The binder covers a surface of an arylamine N-acetyltransferase from Pseudonocardiaceae that is made of loops and short helical stretches, where exposed hydrophobic side chains lie beside a cluster of arginines. The binder is a three-helix minibinder of 63 residues.

Target sequence: MSADSEPADEWNIRAVDVGEYLDRVELARPEPTADALWSLHEAHVETFPFENVDVVLGGHRGLALDVLAEKFLRRRRGGYCYEHALLFAAVLEQLGYRVQRRIARVKPHQPGASTHMVLAVEAEGAEYFVDIAFGAGMLHPMPMRDGAHADQAGWRHRLTWDGVAWTLEKRTRQGWEPQHASTELPQHRSESV

Starting binder sequence: MKEDNREEHLKGIMEIVKEFGEDKLTDEQLRDVNLFIKYMKEGNDEAITKLSYKIFEKAEAKQ

Computed backbone of the complex, before any changes:
Amino acid sequence: MSADSEPADEWNIRAVDVGEYLDRVELARPEPTADALWSLHEAHVETFPFENVDVVLGGHRGLALDVLAEKFLRRRRGGYCYEHALLFAAVLEQLGYRVQRRIARVKPHQPGASTHMVLAVEAEGAEYFVDIAFGAGMLHPMPMRDGAHADQAGWRHRLTWDGVAWTLEKRTRQGWEPQHASTELPQHRSESV
Amino acid sequence: MKEDNREEHLKGIMEIVKEFGEDKLTDEQLRDVNLFIKYMKEGNDEAITKLSYKIFEKAEAKQ
Repeated sequence: MSADSEPADEWNIRAVDVGEYLDRVELARPEPTADALWSLHEAHVETFPFENVDVVLGGHRGLALDVLAEKFLRRRRGGYCYEHALLFAAVLEQLGYRVQRRIARVKPHQPGASTHMVLAVEAEGAEYFVDIAFGAGMLHPMPMRDGAHADQAGWRHRLTWDGVAWTLEKRTRQGWEPQHASTELPQHRSESV
Repeated sequence: MKEDNREEHLKGIMEIVKEFGEDKLTDEQLRDVNLFIKYMKEGNDEAITKLSYKIFEKAEAKQ
């Protein structure tokens, strides 16, 4: 697979057949616009469930994109956050988007080891925050801007920048509750869980 | 998630459980699988998410 001339493809994105993905989410192949990103995000969330039954059974087969493509597209399964994010990122990059994979910390002000993957996606000269699989979270991308907020299927979300990290917050009856925080440091394949 | 996609995903979950061997599930595995199925039928994405993170915490604690 790997050619010596492709060092930037550390994720092996071509292991995902984009045509098969688009058929599964029922979208025609789009140009890499902000409107298409909105539609792809929504379609992905509405098509693939969050679940980690493979972990329950002790048979998880890893995060390689050919494994994820088989699982999601042919076995009609979903997955957990890293699986969703890696699959979606590969599709976006093949469609022509510039994508950066970032590590996020779940409940960043509480003890815990839980990690998550978010994406920074460039479209039409603007950058978008993409959280494709935080359970009952974001349905659509948000502008990568301090103070950006949006209604995400009835739950208001807000993105804030503190000089070091982006925090995604969700509006509840208790106020704005932090969901996860991520720095702008890119995540590399060797660091994936 | 779309309602008709739920049926396809429930079939996918049942398929992997069958491939694993239904008679080989521990009581804990069976309970967790049944909870995923229940929450997916209900469309309860928050419960699915909470269950998923609890499962990861248990797996990490056993390492």

Nothing here is measured: every structure and every effect on binding comes from a prediction model. Each mutant is compared with the parent sequence, meaning the best design up to that point.

## Mutant 1: K11E, T49V, I55V

In the starting binder, Lys11 has no stable target contact, Thr49 rests on target Gly135, and Ile55 lies against target Val55 and Val56. The binder bearing K11E, T49V and I55V is predicted to outperform the start, and becomes the parent sequence. Glu11 also lacks a steady partner, Val49 keeps Gly135, and binder Val55 adds target Asn52 to its contacts. The shorter side chain may seat helix 3 more closely, but the three contributions cannot be separated.

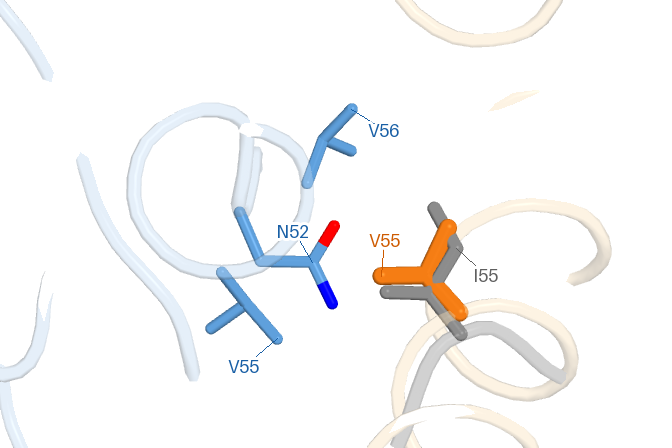
I55V beside target Asn52, Val55 and Val56, with the old side chain gray, the new one orange and target residues blue. Dashes in these pictures mark polar contacts in a single prediction; some don't hold up in repeat predictions, and the text doesn't count them.

## Mutant 2: E19D, V55M

Binder Glu19 forms a salt bridge with target Arg75, and binder Val55 touches target Asn52, Val55 and Val56. Modelled engagement of the target by the E19D/V55M variant wanes sharply. Asp19 loses the bridge, and Met55 retains only target Val56. Aspartate is probably too short to reach the arginine, while flexible methionine may fit less snugly than valine.

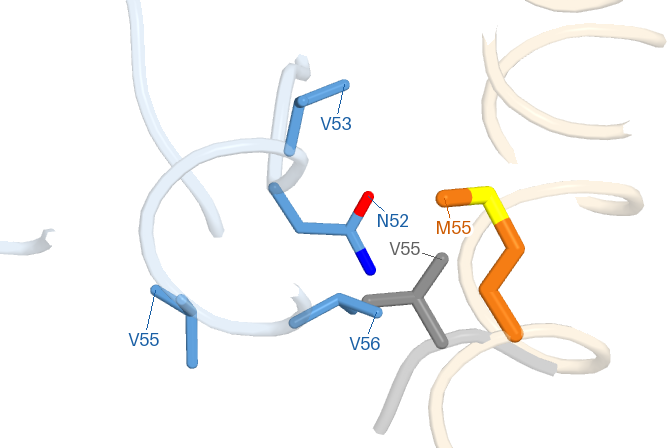
V55M with target Asn52, Val53, Val55 and Val56.

## Mutant 3: D45L, V55L, F56L

In helix 3, Asp45 grazes target Ala136, Val55 sits on target Asn52, Val55 and Val56, and Phe56 meets target Asn52 and Tyr80. Introducing D45L, V55L and F56L is expected to lower binding greatly. The model cannot place this mutant reliably, so its contacts offer no explanation. Losing an aromatic ring while reshaping its neighbour may disturb the fit.

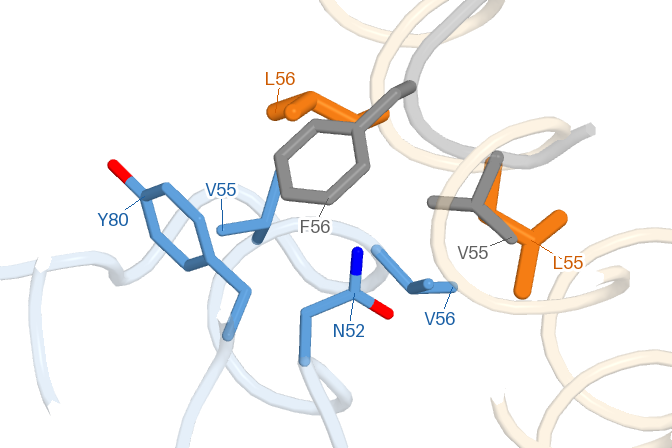
F56L and V55L with target Asn52, Val55, Val56 and Tyr80.

## Mutant 4: K2E, V55I

K2E reverses the charge of a lysine that only brushes target Glu46, and V55I restores the original isoleucine against target Asn52, Val55 and Val56. The mutant underperforms the parent sequence in the prediction. Glu2 has no stable contact, Ile55 keeps the same partners, and binder Met1 leaves target Pro49. Repulsion between Glu2 and nearby target glutamates is plausible, though the larger isoleucine may also contribute.

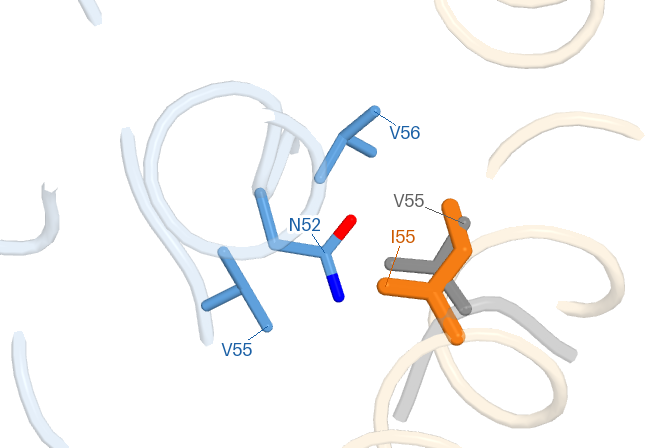
V55I with target Asn52, Val55 and Val56.

## Mutant 5: H9Y, F36H

Binder His9 hydrogen-bonds to target Arg24 and the backbone of Thr47 and Arg76, and lies against Pro49, Arg76 and Arg77. Binder Phe36 covers target Glu51, Val53 and Val56. With H9Y and F36H, predicted engagement falls steeply. Tyr9 touches only Pro49, while His36 gains a hydrogen bond to the target's Asn52 backbone but loses Val56. A smaller, polar ring probably suits this valine-rich patch poorly, although either mutation could be responsible.

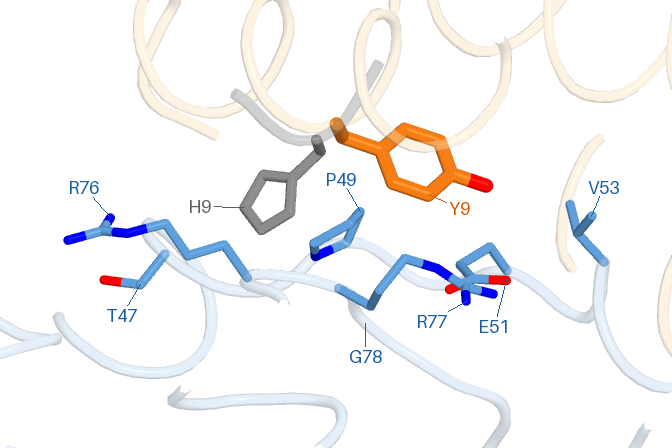
H9Y with target Thr47, Pro49, Arg76 and Arg77.

## Mutant 6: K2Y, Q29R

Binder Lys2 lightly touches target Glu46, and binder Gln29 both rests on target Val56 and hydrogen-bonds to its backbone. Introducing K2Y and Q29R is predicted to reduce binding severely. No dependable binding arrangement emerges, so the cause is uncertain. Arginine may be too long to reproduce the glutamine's backbone bond.

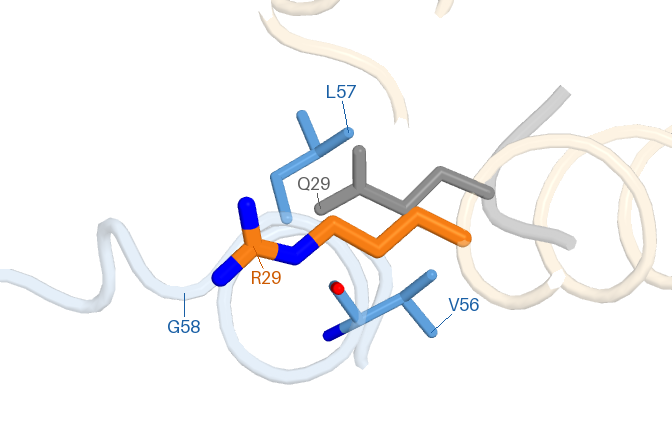
Q29R near target Val56, Leu57 and Gly58.

## Mutant 7: N5L, H9Y

Binder Asn5 hydrogen-bonds to the backbone of target Glu46, one helical turn from His9 and its bonds to target Arg24, Thr47 and Arg76. The binder bearing N5L and H9Y is computed to beat the parent sequence and replaces it. Leu5 rests on target Thr47. Tyr9 keeps the Arg24 and Thr47 hydrogen bonds and lies against Thr47, Pro49, Arg76 and Arg77, while binder Lys2 gains a backbone-to-backbone bond with Glu46.

Added packing around Thr47 probably outweighs the hydrogen bonds given up. Tyrosine can evidently fit here, which casts suspicion on F36H in mutant 5, unless Tyr9 depends on Leu5.

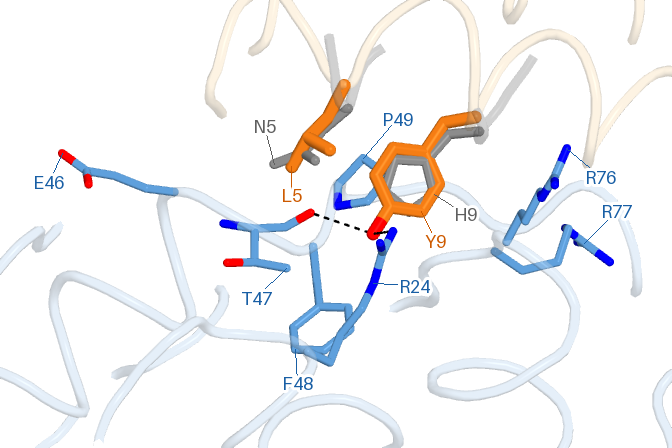
H9Y and N5L with target Arg24, Glu46, Thr47, Pro49, Arg76 and Arg77.

## Mutant 8: S52H, Y53Q, F56L

Binder Ser52 touches target Phe50 and makes a backbone hydrogen bond with Asn52. Binder Tyr53 lies on target Val106 and Ser114, and Phe56 on target Val55 and Tyr80. Computed engagement by the S52H/Y53Q/F56L variant wanes. His52 contacts Phe50, Asn52 and Tyr80 and hydrogen-bonds to Asn52, but Gln53 merely skims Ser114 and Leu56 hardly reaches target Val55. The histidine seemingly cannot make up for two lost aromatic rings.

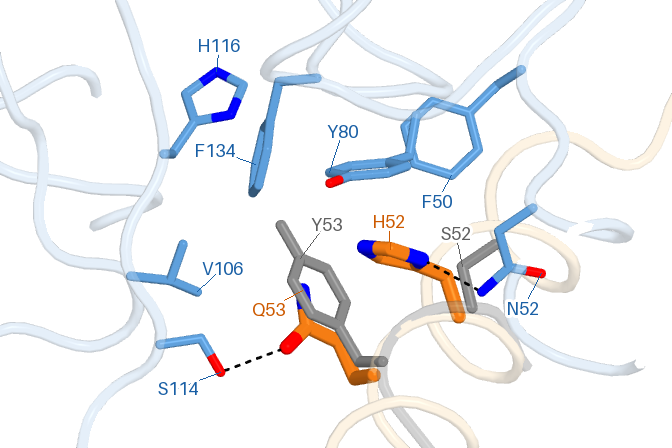
S52H and Y53Q with target Phe50, Asn52, Tyr80, Val106 and Ser114.

## Mutant 9: M1T, F20I

Binder Met1 rests on target Pro49, and binder Phe20 on target Leu57. Introducing M1T and F20I is expected to weaken binding substantially. Ile20 still meets Leu57, but Thr1 has no steady contact. Binder Lys2 loses its salt bridge to target Glu26 and its backbone bond to Glu46, and Tyr9 loses its bond to Arg24. Methionine may anchor the whole N-terminal end, though a shift caused by Ile20 cannot be excluded.

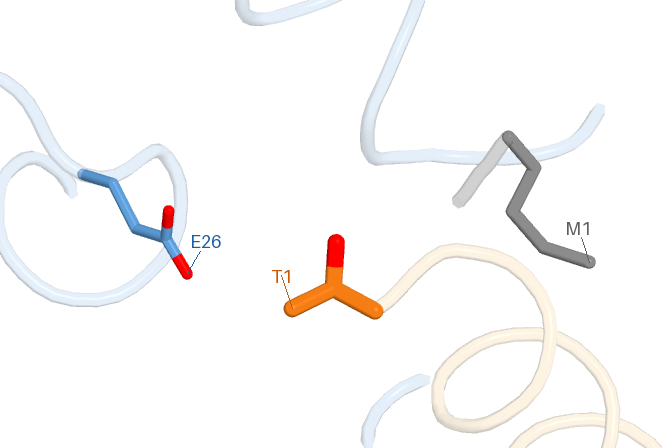
M1T near target Glu26, with the old binder laid onto the new pose.

## Mutant 10: Y9M, L25A

Binder Tyr9 hydrogen-bonds to target Arg24 and Thr47 amid Pro49, Arg76 and Arg77, whereas binder Leu25 has only glancing contact with target Leu57. The binder bearing Y9M and L25A falls far below the parent sequence in the model, which finds no trustworthy placement for it. Methionine lacks both the ring and the hydroxyl of tyrosine, a likely cost, and alanine might also loosen the binder's own fold.

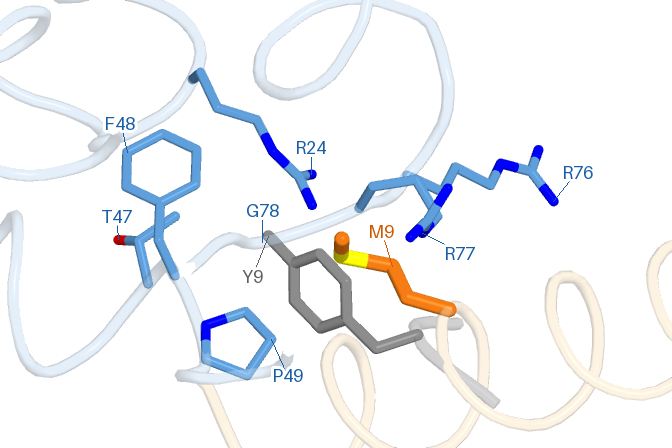
Y9M among target Arg24, Thr47, Pro49, Arg76 and Arg77, with the mutant laid onto the parent sequence's pose.

## Mutant 11: I48L

Binder Ile48, in helix 3, lies against target Phe50. Predicted engagement by the I48L variant intensifies, and it becomes the parent sequence. Leu48 keeps Phe50. Elsewhere, binder Ile16 gains target Asp54 and Phe36 gains target Asn52, while Phe56 leaves target Val55. The gain belongs to this lone mutation, perhaps because leucine favors helices and its different branching lets the binder settle against the ring.

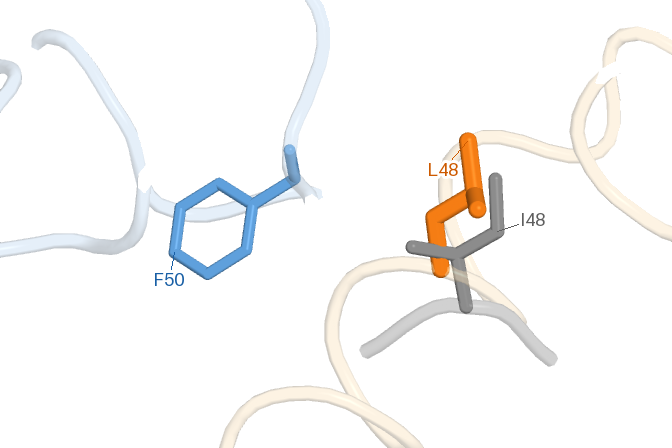
I48L against target Phe50.

## Mutant 12: Y9V, G12T, S52N

Binder Tyr9 bonds to target Arg24 and Thr47, Gly12 barely reaches target Arg75, Arg76 and Arg77, and Ser52 meets target Phe50 and Asn52. Introducing Y9V, G12T and S52N is predicted to lower binding markedly. Val9 keeps only Pro49, Thr12 presses on Arg77, and binder Asn52 touches Phe50 and hydrogen-bonds to target Asn52. The salt bridges from binder Lys2 to Glu26 and Glu11 to Arg76 disappear. Losing tyrosine's network is a likely cause, and threonine may crowd the arginine loop.

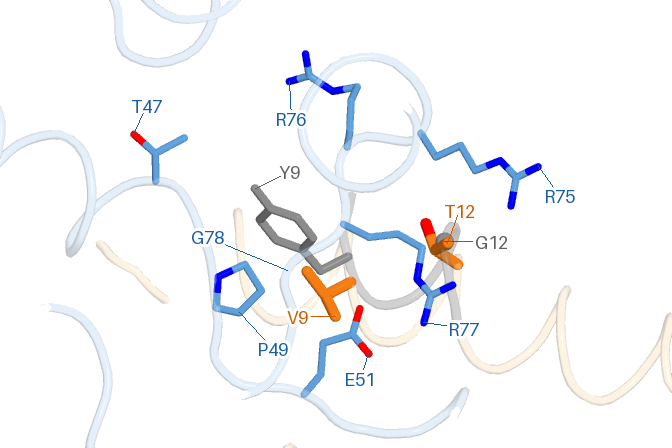
Y9V and G12T with target Thr47, Pro49, Arg75, Arg76 and Arg77.

## Mutant 13: M14R, I16L

Binder Met14 has no lasting target contact, while Ile16 touches target Val53, Asp54, Leu57 and Arg77. The binder bearing M14R and I16L is predicted to perform like the parent sequence, which stays in place. Arg14 finds no partner, and Leu16 keeps all but Arg77. Preserving the hydrophobic contacts appears to be enough.

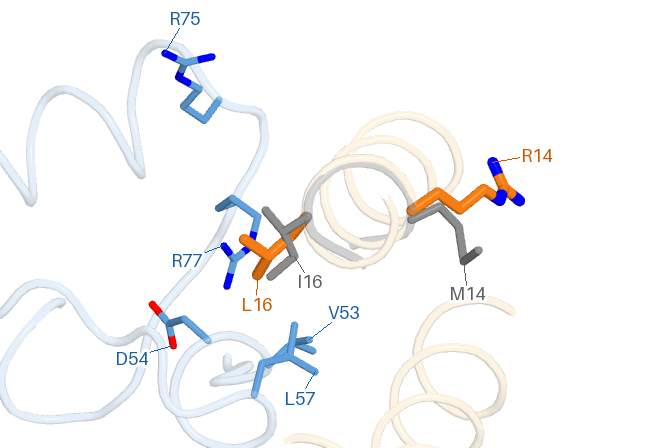
I16L and M14R with target Val53, Asp54, Leu57 and Arg77.

## Mutant 14: E8H, D32G, F36M

Binder Glu8 forms a salt bridge with target Arg24 and touches Arg76. Binder Asp32 lies on target Val56, and Phe36 spans target Glu51, Asn52, Val53 and Val56. Modelled engagement by the E8H/D32G/F36M variant drops heavily. His8 keeps Arg76 without the bridge, Gly32 scarcely touches Val56, and Met36 loses Glu51. Each mutation removes something, and glycine may also destabilize helix 2, so the blame cannot be assigned.

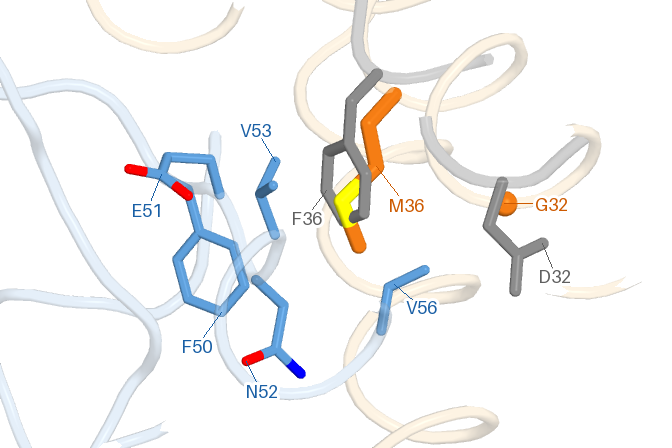
F36M and D32G with target Glu51, Asn52, Val53 and Val56.

## Mutant 15: I16L

Binder Ile16, which meets target Val53, Asp54, Leu57 and Arg77, now changes alone. Introducing I16L is expected to leave binding essentially intact, and the mutation is not carried forward. Leu16 again gives up Arg77, while binder Leu25 gains target Leu57. Either aliphatic shape seems acceptable, and the comparison with mutant 13 suggests M14R matters little.

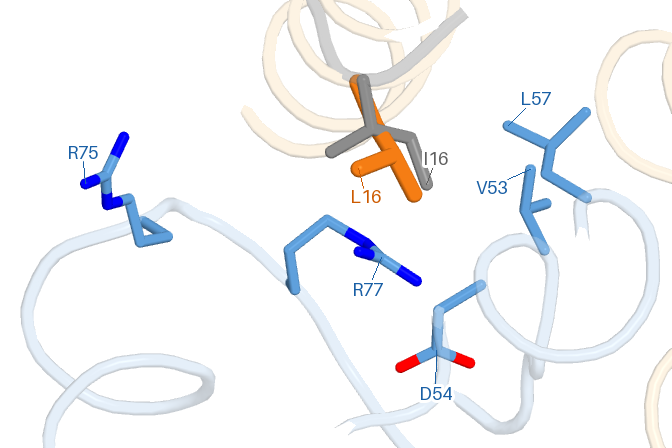
I16L with target Val53, Asp54, Leu57 and Arg77.

## The resulting design

The best design overall is mutant 11, which carries N5L, H9Y, K11E, I48L, T49V and I55V. It is predicted to bind far better than the start, with a confidently modelled interface.

Final binder sequence: MKEDLREEYLEGIMEIVKEFGEDKLTDEQLRDVNLFIKYMKEGNDEALVKLSYKVFEKAEAKQ

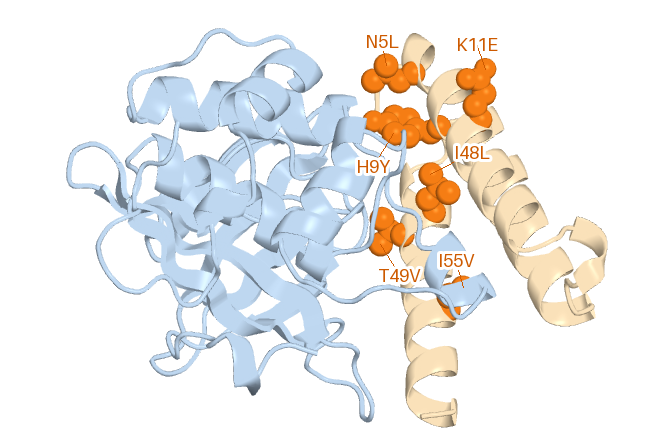
The final complex, with the target pale blue, the binder pale orange and side chains that differ from the start as orange spheres.

## What this target wants

In helix 1, the predictions favor binder Leu5 on target Thr47 together with Tyr9, whose ring packs and whose polar contacts reach target Arg24 and Thr47. Glutamates at binder positions 8, 11, 15 and 19 pair with target Arg24, Arg75 and Arg76. Ahead of that helix, Met1 covers target Pro49 and Lys2 pairs with target Glu26.

The target's Val53, Val56 and Leu57 suit hydrophobic cover from binder Phe36, Phe20 and isoleucine or leucine at 16, with Gln29 bonding to the Val56 backbone. Along helix 3, the favored residues are Leu48 and Val49 on target Phe50, a compact valine at binder position 55, and aromatic Tyr53 and Phe56 against target Val106 and Tyr80, respectively.

The predictions argue against giving up the rings at binder positions 9, 36, 53 and 56, shortening or neutralizing the bridging glutamates, enlarging position 55, or replacing Met1 and Lys2. These cautions come from combined mutations, so each is less certain than the predicted preference for leucine at 48.